# Redesigning a minibinder for Pseudobutyrivibrio amidophosphoribosyltransferase

Target sequence: MTKLLKTIINSAVELLYPKQCMSCGKVLLKIEKEFGFCHLCIKEVKFVGGNSCMRCGKPIADSIDEFCNQCQEKKHYFEQNKGIFIYDGAMKKSMYQFKYANKRRFAEKYGKYAYEKYGKWIENNKIEAIIPVPMHKKKMKRRGYNQAEVFANQLSKMTKIPVAKDVIIRDRETVAMKQLRGAKRKKNLLNAFKVTENIVQFRKVLVVDDIYTTGTTIDEISKALKGGGITEVYSLCICIGKCD

Starting binder: SKEEDVRELRKFGDDIFKEVRKKFPPREVAEDIFEELLEIGDNTGNERVKKLVEEIIMRTIEILFEKKRELLKKQQ

Predicted structure:
Amino acid sequence: MTKLLKTIINSAVELLYPKQCMSCGKVLLKIEKEFGFCHLCIKEVKFVGGNSCMRCGKPIADSIDEFCNQCQEKKHYFEQNKGIFIYDGAMKKSMYQFKYANKRRFAEKYGKYAYEKYGKWIENNKIEAIIPVPMHKKKMKRRGYNQAEVFANQLSKMTKIPVAKDVIIRDRETVAMKQLRGAKRKKNLLNAFKVTENIVQFRKVLVVDDIYTTGTTIDEISKALKGGGITEVYSLCICIGKCD
Amino acid sequence: SKEEDVRELRKFGDDIFKEVRKKFPPREVAEDIFEELLEIGDNTGNERVKKLVEEIIMRTIEILFEKKRELLKKQQ
């Protein structure tokens, strides 16, 4: 296939389907296209600032503290988690569309923000593979794609770090059965993940997901990865949410 | 055969034109159509198939713009 044909297709699609605000859906002005949000919604986008927990990346109100209260009390299996946005305001609307309204193309802009903010952090930690959090099979049939995977693919394109999507799988019996009873406990995620045989080729990995809340999912994956021979696990989520 | 491949692709192209003329597709559907056509062209050794893929893509684009203009006129 020639590059000219692909260029013609891309140009036509951009003219036929104007870019829209990732929060409200308004057609973007030329200057707004760089941000992915209209000028009103960008004001409601909250980025994770410099004063954040050195373990989990959650905002800290008191600049004296290095760690949030939860990370002071609880040891995590991961080395560090980072988040791009606060899960609030415009980002709640954006993430809803990304999950439920087939707006998988939002991952392109999320990936650009991730790379701009954390590309050097990824390089400095010498990350060897990007591992998306696996999705339950039932959710995959309903949504049509794994949000963590499409985000991982975009980050991989910019960092040149490969995606290893079949390294971790969900244990259907542990997670799905307990969720059906309506009990949402930390124990329900214990042993929720299994490691495949090809994990041992990596020492340092980056786990990616859409939203970080309590860190339970990242911890369980980190525990499984380290049990399989990984020495350091880092994570990067699109949003950091509240623990409630 | 090479001739059967061309016939099947022409039928596929006609189905695309019919569906696009019926309803202006969402972006993701249009992108999937173009990706499938590009894959057919990249995986074939048949030069007639490659040329027909290009023709179908260009015609699909043309129809999409025609449908877009029709939608914009109705909104005025």

All structures and binding outcomes here were computed, not measured.

## Round 1: D5E/E31L

Applied to the starting binder, D5E/E31L was predicted to be roughly neutral, so the parent stayed. Binder position 5 made no lasting contact either way. On helix 2, Glu31 had formed a salt bridge with target Arg105, while Leu31 lay against target Val13. Binder Arg27 lost its links to target Val13, Glu14 and the Tyr17 backbone, so gains and losses may have cancelled.

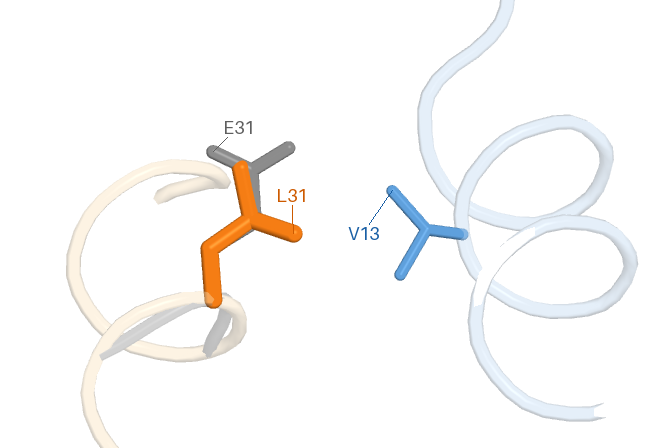
E31L near target Val13, with the old binder laid onto the new pose, the old side chain gray, the new one orange and target residues blue. Dashes in these pictures mark polar contacts in a single prediction; a bond that most other predictions lack is treated as absent in the text.

## Round 2: V29D/E31L/V53I

With V29D/E31L/V53I, predicted affinity rose sharply, and this design became the parent. Where Val29 had made no stable contact, Asp29 formed a salt bridge with target Arg104. Leu31 touched target Val13 and Arg105, and Ile53 settled against target Met1, which valine had only grazed.

Binder Arg27 lost the same links as before, but Glu28 gained a backbone hydrogen bond with target Arg104, and Asp32 paired with target Arg105. A better charge match to these arginines is a plausible explanation, though no change was tested alone.

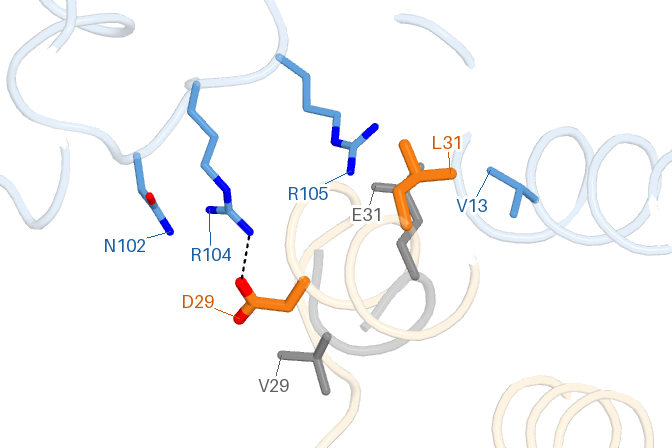
E31L and V29D with target Val13, Arg104 and Arg105.

## Round 3: D29E/L64F

The prediction was that D29E/L64F weakened binding greatly. Glu29 kept the charge but lost the salt bridge to target Arg104, and binder Glu28 and Asp32 each lost a polar link to the arginines. On helix 3, Phe64 touched target Leu16 as leucine had. Side-chain length may therefore matter at position 29.

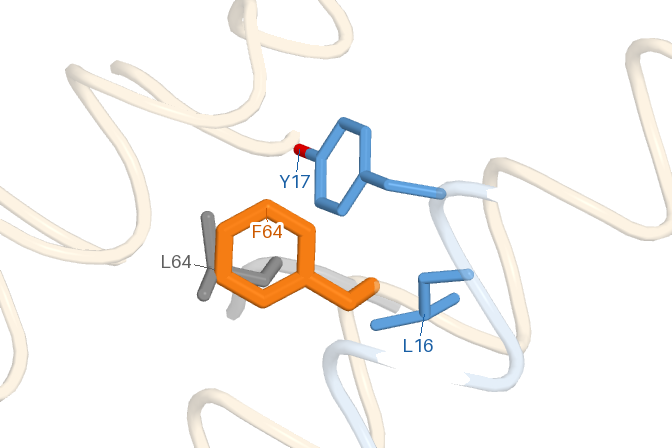
L64F beside target Leu16 and Tyr17.

## Round 4: R27H/E28Q/D29G

The computed effect of R27H/E28Q/D29G was strongly unfavorable. His27 kept arginine's contact with target Tyr17 and added Arg105. However, Gln28 and Gly29 let go of the target's basic stretch, Lys103 to Arg105, and binder Asp32 lost its salt bridges. Removing negative charge opposite a positive patch probably hurt.

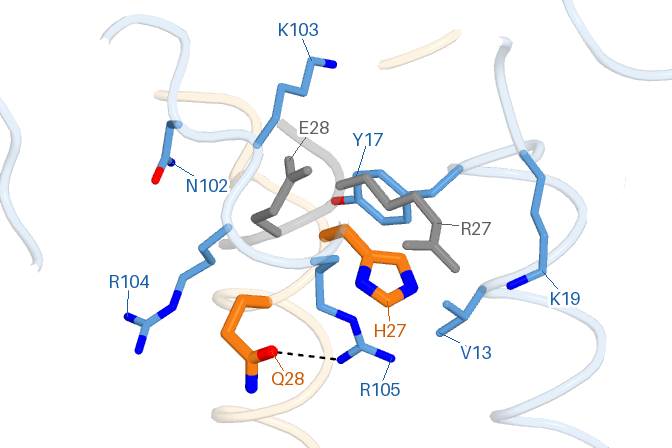
R27H and E28Q with target Tyr17, Lys103, Arg104 and Arg105.

## Round 5: P25V/E35R/L38N

Against the parent, P25V/E35R/L38N was a predicted loss. Val25, in the binder's loop, preserved proline's backbone hydrogen bond to target Tyr17. Arg35 gave up glutamate's salt bridge with target Arg105, as a charge reversal would suggest. Polar Asn38 kept target Met1 but lost leucine's contacts with Lys6 and Ile9.

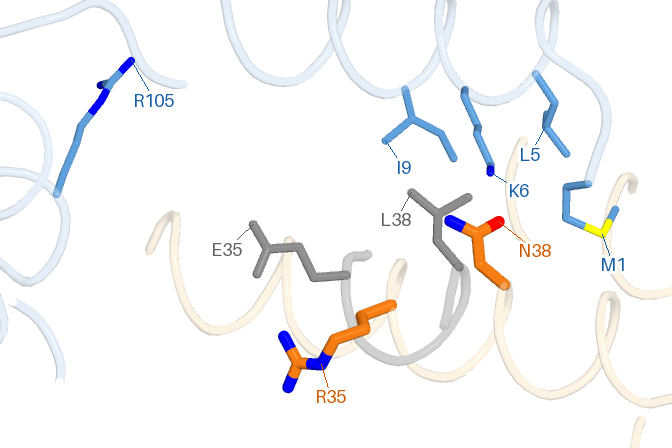
L38N and E35R with target Met1, Lys6, Ile9 and Arg105.

## Round 6: E28D/E35I

E28D/E35I was predicted to be highly detrimental. No reliable bound arrangement emerged, so the new contacts are unknown. The changes shortened binder Glu28, which had lain along target Lys103 to Arg105, and removed the acid that paired position 35 with Arg105.

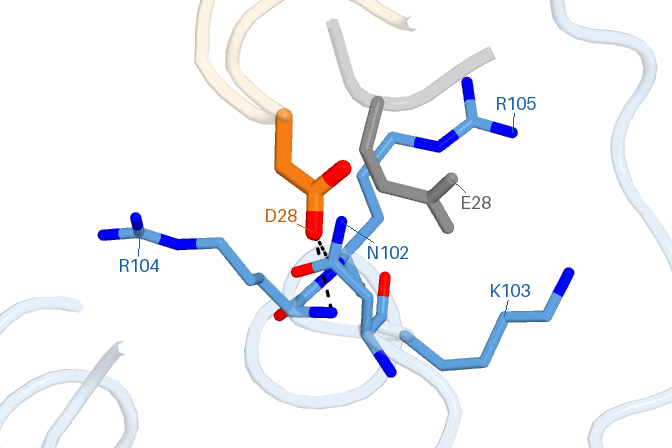
E28D with target Lys103, Arg104 and Arg105.

## Round 7: F34L/I57V/L64E

When the binder carried F34L/I57V/L64E, expected affinity fell steeply. Its placement was again uncertain. In the parent, Phe34 had covered target Ile9 and Val13, Ile57 had met Leu5 and Ile9, and Leu64 had met Leu16. Smaller or charged replacements probably suited this greasy helix poorly.

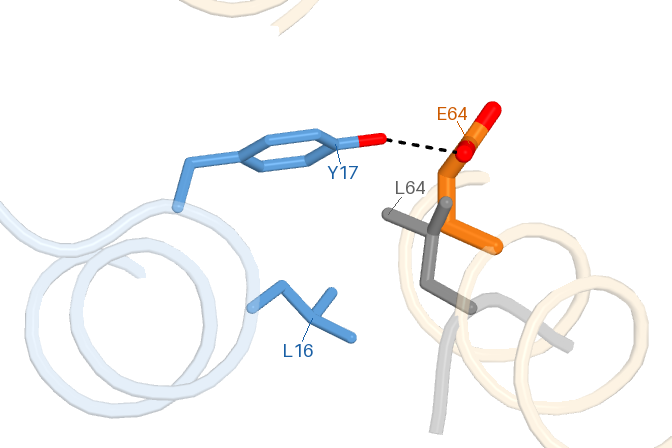
L64E beside target Leu16 and Tyr17.

## Round 8: I57M/K68F

The modelling suggested that I57M/K68F weakened binding. Met57 kept target Ile9 but traded Leu5 for Met1. Phe68 still touched target Leu16, but its ring could not supply lysine's hydrogen bond to that residue's backbone. Binder Leu31 and Leu38 also lost hydrophobic contacts.

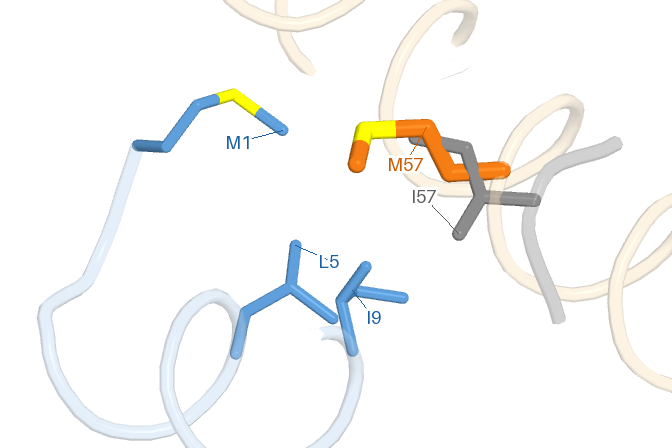
I57M with target Met1, Leu5 and Ile9.

## Round 9: P26V/E28A/L38Y

P26V/E28A/L38Y had a very unfavorable predicted effect. Val26, like proline, only skimmed the target. Ala28 touched just target Arg104, without glutamate's hydrogen bond. Tyr38 kept leucine's partners, but its bulk may have disturbed the fit, since binder Leu31 came away from target Val13 and Phe34 from Ile9.

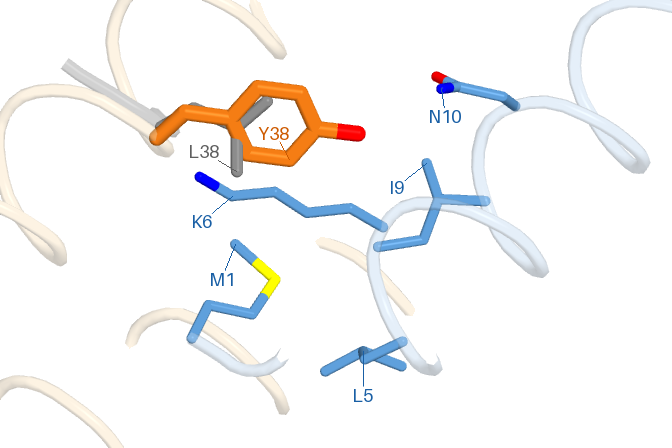
L38Y with target Met1, Lys6 and Ile9.

## Round 10: L31V/I61E

Relative to the parent, L31V/I61E was a large computed loss. Val31 retained target Val13 and Arg105 and added Tyr17. On helix 3, Glu61 kept target Ala12 but lost isoleucine's contact with Ile9. A charge against this nonpolar surface seems the likelier cost.

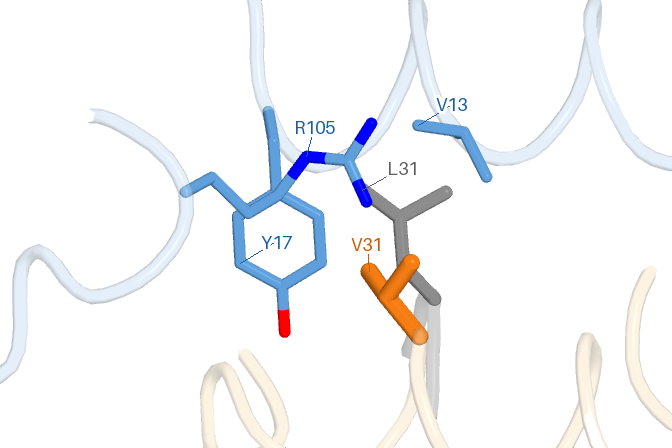
L31V with target Val13, Tyr17 and Arg105.

## Round 11: L9M/L31A/K73A

L9M/L31A/K73A was predicted to be detrimental. Binder positions 9 and 73 had no persistent target contact before or after. Ala31 still touched target Arg105 but no longer reached Val13, suggesting that leucine had usefully filled that space.

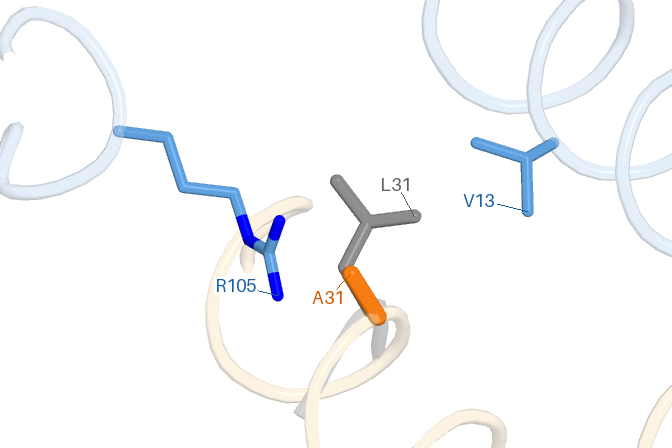
L31A with target Val13 and Arg105.

## Round 12: E28Y/L31Y/I57L

With E28Y/L31Y/I57L in place, modelled affinity dropped substantially. Tyr28 kept only target Arg104, Tyr31 added target Tyr17, and Leu57 lost target Leu5. The binder shifted, perhaps to accommodate the rings: Phe24 and Pro25 left the target's Leu16–Tyr17 site, while binder Glu3 met target Lys26 and Val27.

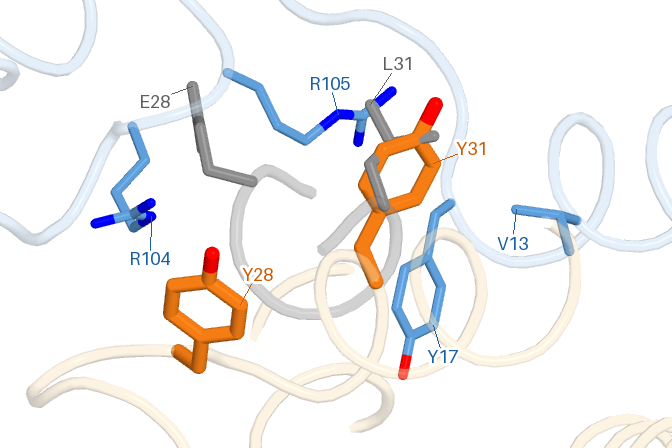
E28Y and L31Y with target Val13, Tyr17, Arg104 and Arg105, the old binder laid onto the new pose.

## Round 13: P25F/E35Q/D42W

The forecast was that P25F/E35Q/D42W weakened binding severely. No dependable complex was found to explain why. In the parent, Pro25 had hydrogen-bonded through its backbone to target Tyr17, Glu35 had paired with target Arg105, and Asp42 had sat by target Met1.

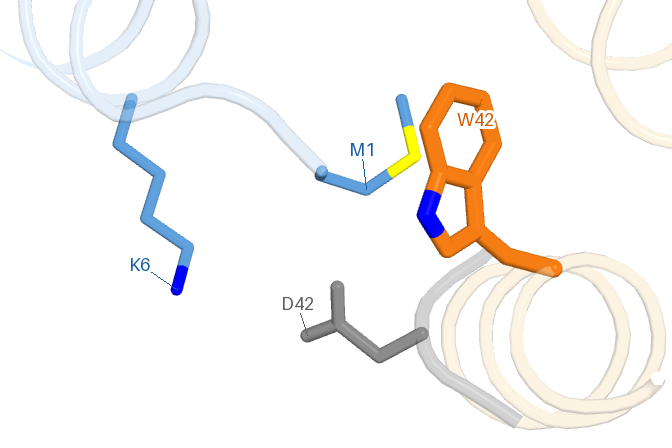
D42W near target Met1 and Lys6, with the variant laid onto the earlier design's pose.

## Round 14: F24Y/P26M

The predicted effect of F24Y/P26M was favorable, and this design became the parent. Both changes lay in the binder's loop. Phe24 had rested against target Leu16 and Tyr17. Tyr24 kept the Tyr17 contact and hydrogen-bonded to the Leu16 backbone, presumably through its hydroxyl. Pro26 had only brushed target Tyr17, whereas the longer Met26 reached Asn102 and Lys103. Either change could have contributed.

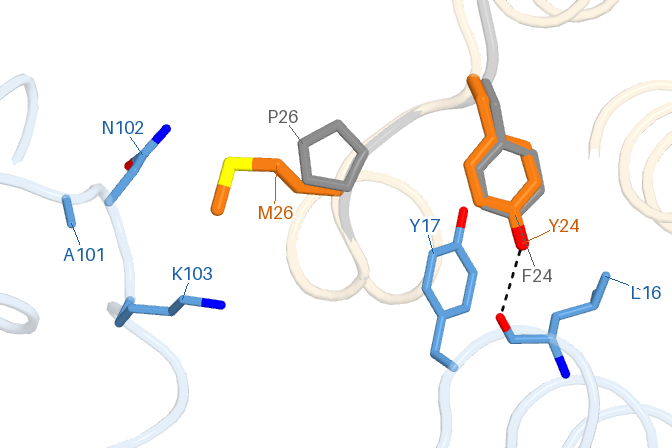
F24Y and P26M with target Leu16, Tyr17, Asn102 and Lys103.

## Round 15: R27A/D32Q/F34M

Compared with the new parent, R27A/D32Q/F34M was a heavy predicted loss. Ala27 kept target Tyr17 and removed a positive charge near target Lys19. But neutral Gln32 lost the salt bridges to target Arg104 and Arg105, and Met34 lost target Val13. Binder Glu35 also parted from Arg105.

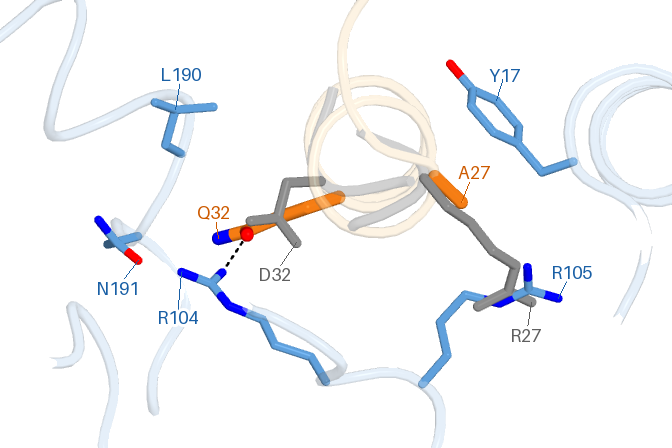
R27A and D32Q with target Tyr17, Arg104 and Arg105, the old binder laid onto the new pose.

## Round 16: E28Q/D42T

E28Q/D42T was predicted to harm binding greatly. Binder position 42 only grazed target Thr2 either way. Gln28, similar in size to glutamate but uncharged, lost its hold on target Lys103 to Arg105, and binder Asp29 lost its salt bridge. The missing charge is the likelier cause.

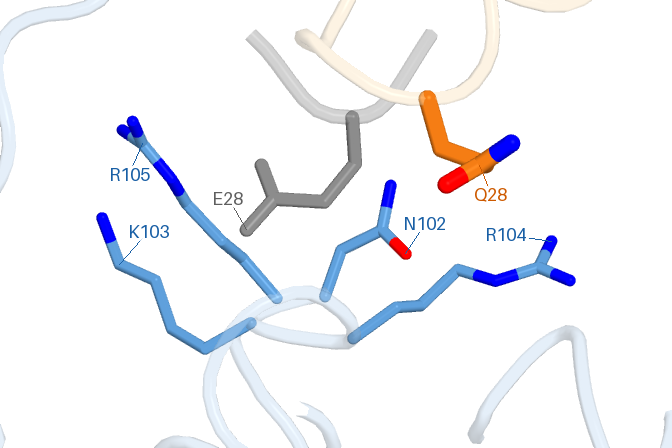
E28Q with target Lys103, Arg104 and Arg105.

## The final design

The best design came from round 14 and carried F24Y/P26M/V29D/E31L/V53I. It was predicted to bind far better than the start, with a confidently modelled interface.

Final binder: SKEEDVRELRKFGDDIFKEVRKKYPMREDALDIFEELLEIGDNTGNERVKKLIEEIIMRTIEILFEKKRELLKKQQ

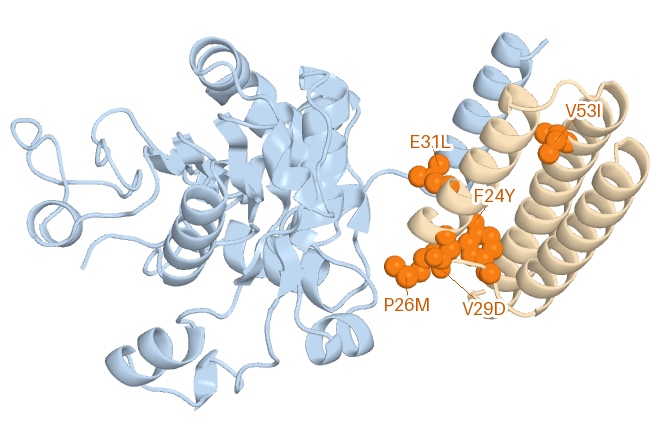
The final complex, with the target pale blue, the binder pale orange and side chains that differ from the start as orange spheres.

## What this target wants

Opposite target Arg104 and Arg105, the predictions favored acids: binder Glu28, Asp29, Asp32 and Glu35. Even swaps between aspartate and glutamate appeared in much weaker predicted binders.

Along the target helix from Leu5 to Leu16, they favored hydrophobic side chains that fit: binder Leu31, Phe34, Leu38, Ile57, Ile61 and Leu64. Met58 and Phe65 also lined this surface but were never varied.

At the helix's end, they favored hydrogen bonds to target Leu16 from binder Tyr24 and Lys68, and to target Tyr17 from the Pro25 backbone, with Met26 reaching target Asn102 and Lys103.

Changes were always tested in groups, so these preferences are inferences. The predictions argued against neutralizing or reversing the acids, putting charges on the hydrophobic face, and shrinking its side chains or crowding it with extra rings.